The site in question on YdbL, a probable chaperone-like protein from Escherichia coli, is mostly helical, with aliphatic side chains set among charged residues and amides. A nanobody has to cover the nonpolar parts of such a surface while compensating any polar group it takes out of water. The structures and outcomes here are all computed rather than measured, so the predicted effects on binding may be mistaken.

Target sequence: LTLDEARTQGRVGETFYGYLVALKTDAETEKLVADINAERKASYQQLAKQNNVSVDDIAKLAGQKLVARAKPGEYVQGINGKWVRKF

Starting nanobody: QVQLQESGGGLVQPGGSLRLSCAASGFNFSDVGLYWVRQAPGEGREWVSVISWDGGFIYYADSVKGRFTIARDNVKNTLYLLMDSLKSDDTAVYYCAALEIINPHGNVKEHWGQGTQVTVSS

In silico complex, binder last:
Amino acid sequence: LTLDEARTQGRVGETFYGYLVALKTDAETEKLVADINAERKASYQQLAKQNNVSVDDIAKLAGQKLVARAKPGEYVQGINGKWVRKF
Amino acid sequence: QVQLQESGGGLVQPGGSLRLSCAASGFNFSDVGLYWVRQAPGEGREWVSVISWDGGFIYYADSVKGRFTIARDNVKNTLYLLMDSLKSDDTAVYYCAALEIINPHGNVKEHWGQGTQVTVSS
């Protein structure tokens, strides 16, 4: 299962906090989300250390861009905390 | 080639003002988060201010809040920092930086300019 496939199938969504969420409970989707979030966290941690800022601040900045990059038909978390499908 | 070039630094008296500019080329300027970082002699780096790609999220360090203003012009590919009410504690090299998401998984990388010196001295 690739990230592009999972996005297209509505199995994952982006958050404003910089991390993916699994929208389906199957093991394949949950593993993909866990693996990608581990990669992201490591990337955020490296920059946070280099810049003496919190990991969460880096993650939030990246999350705003990741949500904005989501293609039509992909899921993102709206400001009210509900999942919406981008048009 | 990704390039960020700062300008507008200099020597200024306390209470004075400066406007820093950062010209960007070699990447899609509207696709990155932008920030100013400063480093005083013998100190670590400090995030001064951050602006998201669309300008909808802006952050200022407590030490500069109310005195500094960040802005971006995506048409001119330029980032600005307007510094008012400067104090000796603001003396530092100021760097322009960009945060890029470098792969589909969402990993990030930063790009840095060469820095511009700001010196506040009576």

Numbering is sequential along each chain and follows no antibody scheme. Each design is built on and compared with the best one so far, called the reference.

The first design is W53F+F57Y, both in CDR2. The starting nanobody cannot be placed reliably on the target, so the old residues have no contacts to report. The pair is computed to be favorable and becomes the reference. In the resulting pose, F53 lies against target Q64, K65 and A68, and Y57 meets target Q64. The smaller ring at 53 may fit this helix face better, or the hydroxyl at 57 may suit its polar surroundings, but the two effects cannot be separated here.

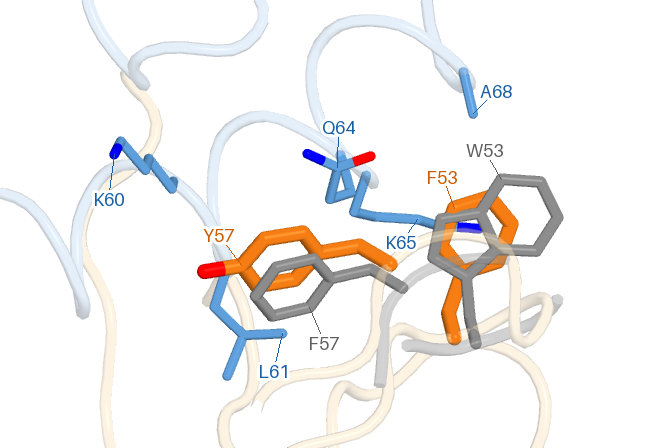
W53F+F57Y near target K60, L61, Q64, K65 and A68, with old side chains in gray, new ones in orange and target residues in blue. In every panel, a dashed line is a polar contact in that particular model; the description keeps to bonds found in a majority of the models.

P104W+N107Q changes CDR3, where P104 grazes target L3, R7 and R69, and N107 rests on target S43. This design is computed to be unfavorable and is dropped. W104 spreads over target L3, R7, E14, L66 and R69 and makes a backbone hydrogen bond to R40, while Q107 only just reaches S43. Other binder contacts are traded: Y57, Y59 and I101 gain packing, but D31, Y35 and W47 lose theirs with target K65, L61 and N51, respectively. The bulky indole may win its contacts at the expense of the fit elsewhere.

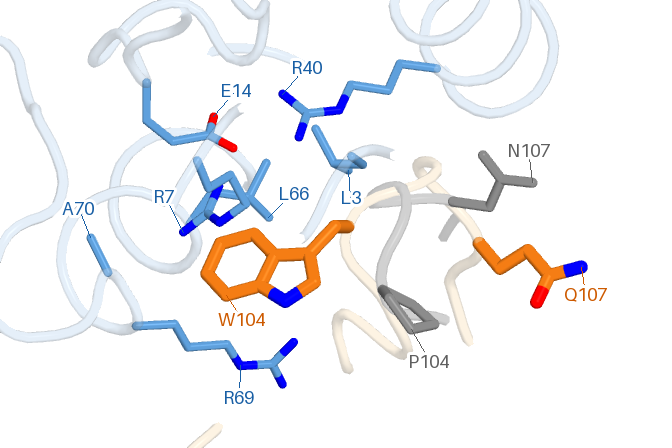
P104W+N107Q with target L3, R7, E14, R40, L66 and R69.

In L34M+E110P, the CDR1 residue L34 has no lasting contact with the target, whereas E110 in CDR3 leans on target L47 and hydrogen-bonds to N51. The computed effect is strongly unfavorable, and the reference stands. No dependable pose remains. Proline cannot make the glutamate's side-chain hydrogen bond and restricts the backbone, although methionine at 34 could also disturb the nanobody's own core.

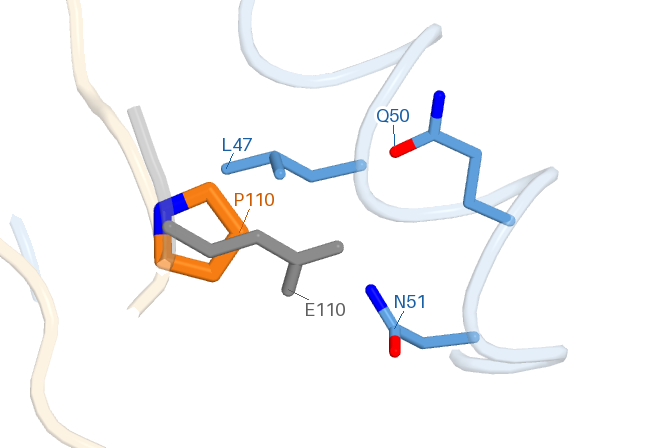
E110P beside target L47, Q50 and N51.

V108W+E110Y replaces the same glutamate along with V108, which sits against target S43, Y44 and L47 and has a backbone hydrogen bond to S43. Together they are computed to be highly unfavorable, so neither is kept. The nanobody again has no settled placement. Two large aromatics probably crowd a surface that valine and glutamate fit closely, though either could be responsible.

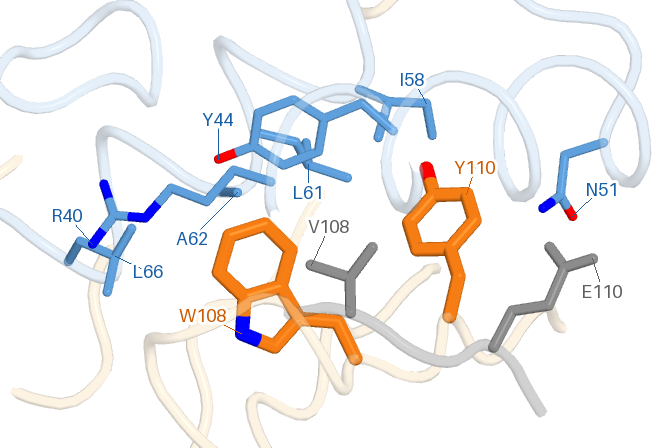
V108W+E110Y among target R40, Y44, N51, I58, L61, A62 and L66.

K109V alters the residue between those two, a lysine that only brushes target L47. The mutation is computed to be about neutral and is not carried forward. Valine touches L47 just as lightly, and binder I101 gains a backbone hydrogen bond to target R69. The side chain at 109 seems to contribute little to the interface.

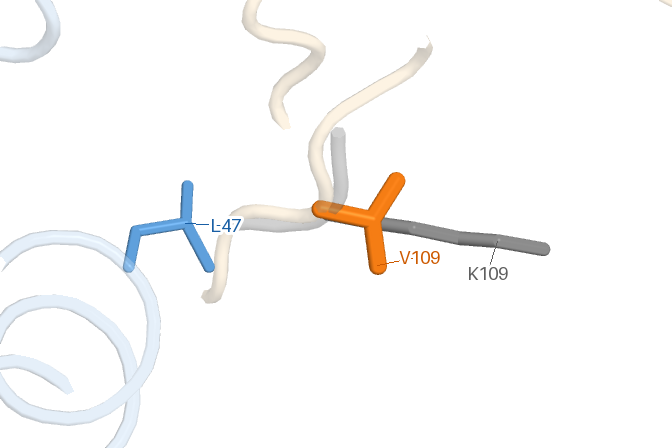
K109V next to target L47.

D54N removes a negative charge from a CDR2 position with no persistent target contact. It is computed to be favorable, and N54 joins the reference. The asparagine has no regular partner on the target either, and binder N107 loosens its contact with target S43. The contacts do not explain the gain; an effect on the loop's conformation or local charge is possible.

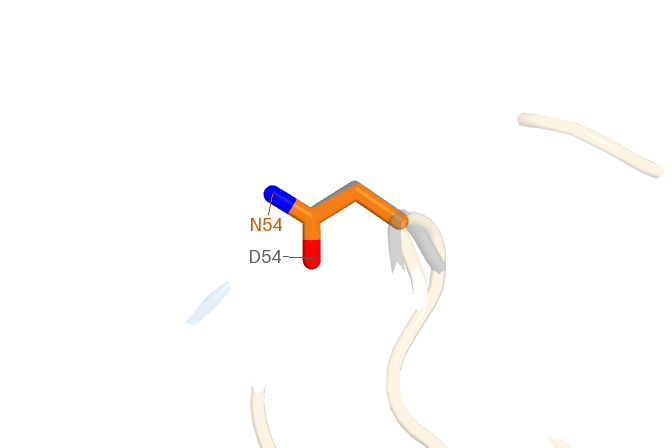
D54N, with no target residue near enough to be drawn.

F53H+E110S changes both the ring lying on target Q64, K65 and A68 and the glutamate engaging target L47 and N51. By a wide margin, the combination is computed to be unfavorable, and it is discarded. The pose shifts, leaving H53 in faint contact with A68 and S110 hardly reaching L47 and N51. Binder D31 swaps its salt bridge from target K65 to R69, and binder R45 loses its hydrogen bond to the backbone of target Q50. A more polar ring and a shorter side chain plausibly weaken two separate supports at once.

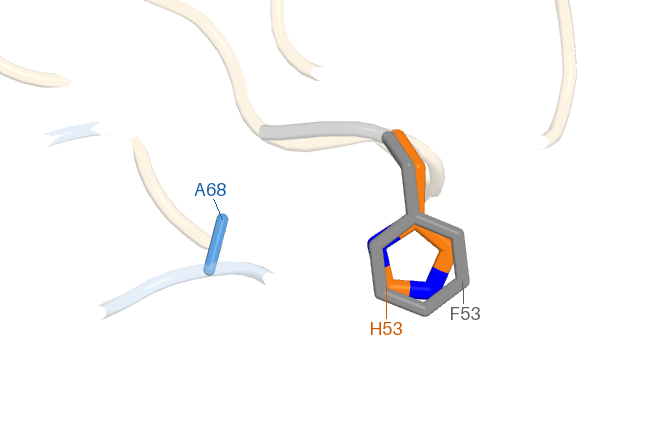
F53H near target A68, with the old binder laid onto the new pose.

F53W+N107L returns tryptophan to the patch at target Q64, K65 and A68 and replaces N107, which now skims target E39, R40 and S43. The outcome is computed to be strongly unfavorable, leaving the reference unchanged. W53 covers the same residues as phenylalanine, and L107 settles against E39 and S43. Elsewhere, binder D31 gains a salt bridge to target R69 but stops packing against K65, and binder L99 loses target L47, while framework R45 and W47 gain contacts. One or both mutations may unsettle the wider interface despite the local fit.

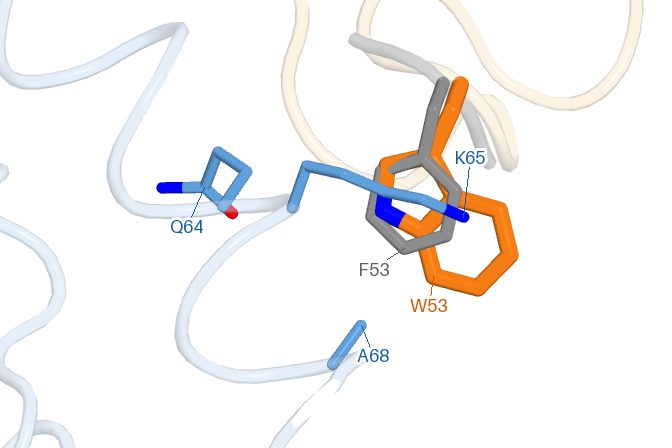
F53W against target Q64, K65 and A68.

N28S+E110Q pairs a CDR1 position that has no stable target contact with the glutamate that meets target L47 and N51. This design is computed to be favorable and takes over as the reference. Q110 keeps both interactions and adds a hydrogen bond to target Q50, and binder Y35 replaces W47 against target N51. Glutamine has the reach of glutamate but can donate hydrogen bonds as well as accept them, which probably suits these neighboring amides. S28 still has no steady partner, yet its contribution cannot be excluded.

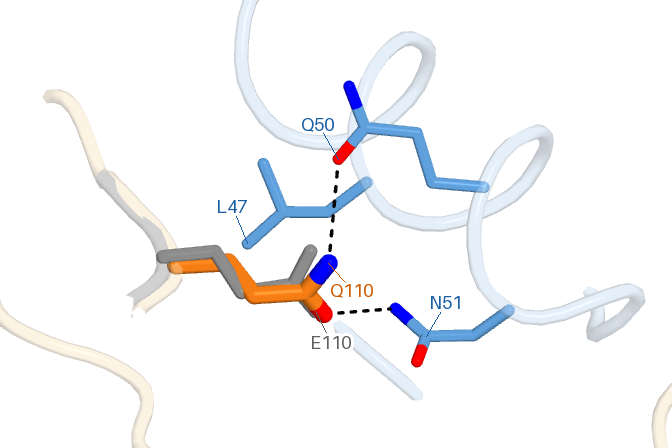
E110Q with target L47, Q50 and N51.

N107L now appears alone, replacing the asparagine that lightly touches target E39, R40 and S43. Its computed effect is essentially neutral, and N107 stays. Leucine makes closer contact with E39 and S43, but binder H105 comes away from target I36, and binder W47 displaces Y35 at target N51. These changes may cancel. The result also points to tryptophan as the likelier problem in F53W+N107L, although the reference has changed in between.

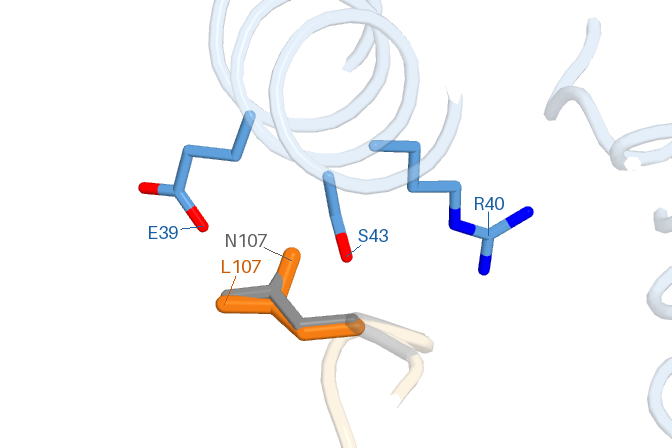
N107L alongside target E39, R40 and S43.

Y57F takes the hydroxyl off the ring that rests on target Q64. The mutation is computed to be slightly unfavorable, so tyrosine is retained. F57 still meets Q64. Among several changes elsewhere, binder P104 loses its backbone hydrogen bond to target R69, while binder I101 gains packing there. The hydroxyl has no identified hydrogen-bond partner, so its small advantage may be indirect.

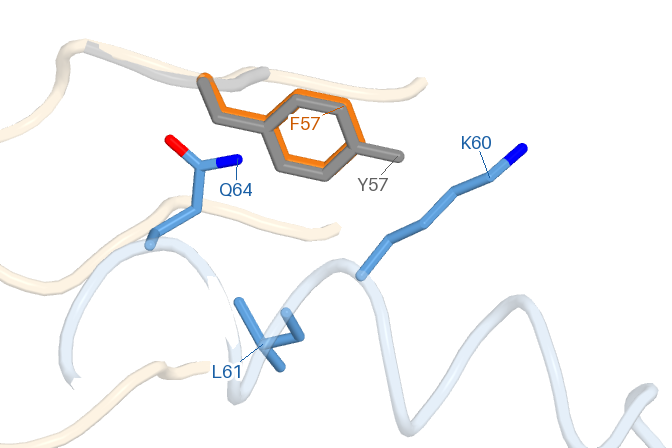
Y57F near target K60, L61 and Q64.

G106Q adds a side chain to a CDR3 glycine that lies at the edge of contact with target R40, Y44, L66 and R69. It is computed to be very unfavorable and is set aside. The complex no longer has a reliable arrangement. There may be no room for glutamine here, or the loop may need backbone angles that glycine adopts most easily.

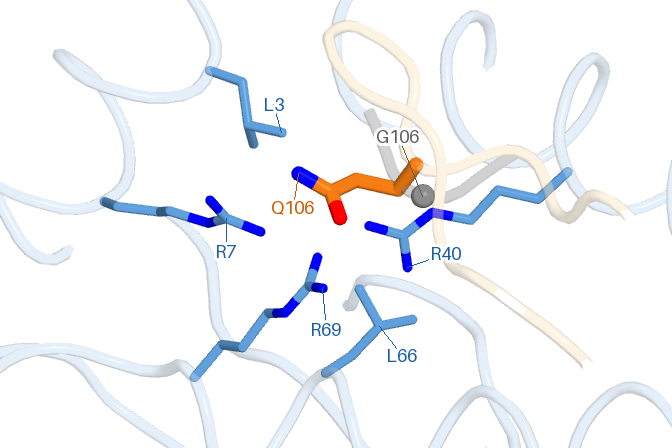
G106Q amid target L3, R7, R40, L66 and R69.

F53W+Q110E restores two starting residues, in place of the phenylalanine on target Q64, K65 and A68 and the glutamine on target L47, Q50 and N51. The double reversion is computed to be strongly unfavorable, and the reference holds. There is no trustworthy pose from which to read contacts. The result fits a preference for the smaller ring and the neutral amide, without showing how much each matters.

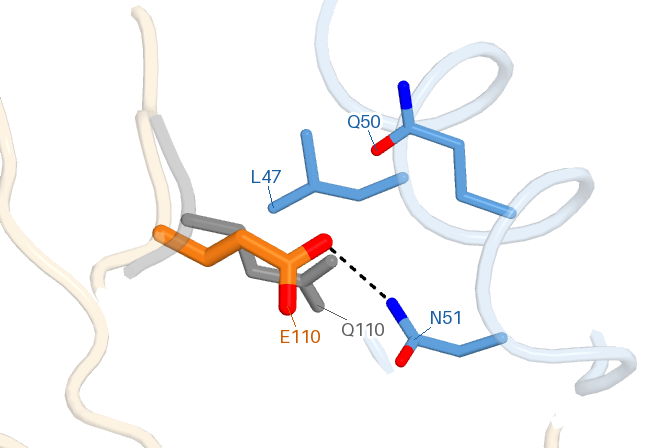
Q110E beside target L47, Q50 and N51.

H105L+N107E replaces a histidine that contacts target I36, hydrogen-bonds to E39 and makes a backbone hydrogen bond to R40, along with the asparagine loosely adjoining target E39, R40 and S43. These mutations are computed to be sharply unfavorable and are not adopted. The nanobody's placement becomes uncertain. Leucine cannot hydrogen-bond through its side chain, and the new glutamate may be repelled by target E39; either could account for the loss.

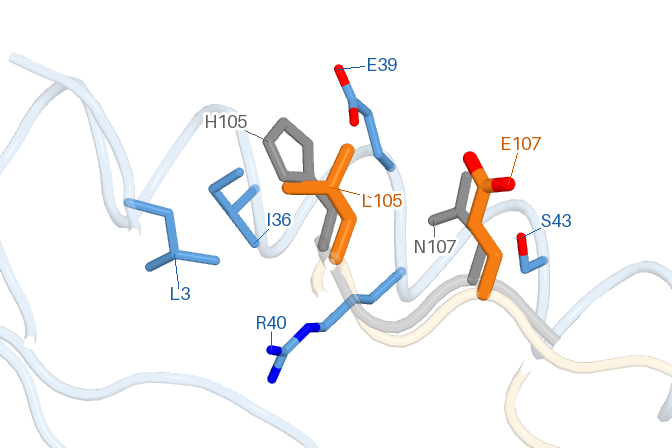
H105L+N107E with target L3, I36, E39, R40 and S43.

The best design overall is N28S+W53F+D54N+F57Y+E110Q, which is computed to be far more favorable than the start and has a confidently predicted interface.

Final sequence: QVQLQESGGGLVQPGGSLRLSCAASGFSFSDVGLYWVRQAPGEGREWVSVISFNGGYIYYADSVKGRFTIARDNVKNTLYLLMDSLKSDDTAVYYCAALEIINPHGNVKQHWGQGTQVTVSS

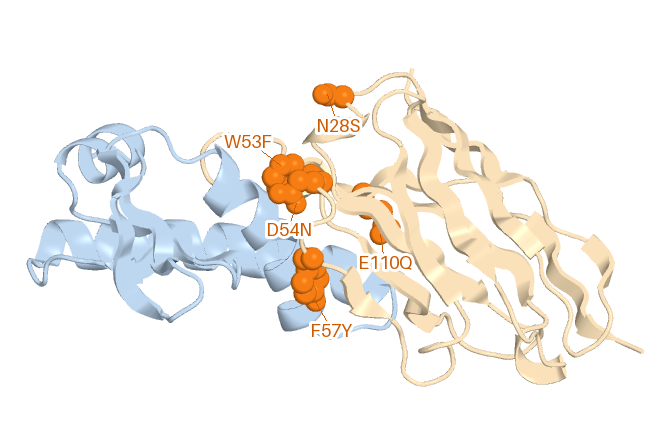
The whole final complex, with the target in pale blue, the binder in pale orange and the side chains that differ from the start as orange spheres.

The predictions favor a binder whose CDR3 lays medium-sized aliphatic side chains across the target helices: L99 on target L47, L61 and A62, I101 on K65 and L66, and V108 on S43, Y44 and L47. Polar contacts surround these, with binder H105 hydrogen-bonded to target E39, an amide at binder 110 reaching target Q50 and N51, and the loop's backbone bonded to target R40, S43 and R69. In CDR2 they favor phenylalanine at 53 against target Q64, K65 and A68, neutral asparagine over aspartate at 54 and, slightly, tyrosine over phenylalanine at 57. The modelled interface also includes a salt bridge from binder D31 to target K65 and contacts from binder Y35, R45 and W47, none of them tested by mutation.

The predictions argue against replacing binder G106 with glutamine, despite the glycine's light contacts, and show no gain from leucine at 107 or valine at 109. On the evidence of paired mutations only, they also disfavor tryptophan or histidine at 53, tryptophan at 104 or 108, leucine at 105 with an acid at 107, and proline, tyrosine or serine at 110.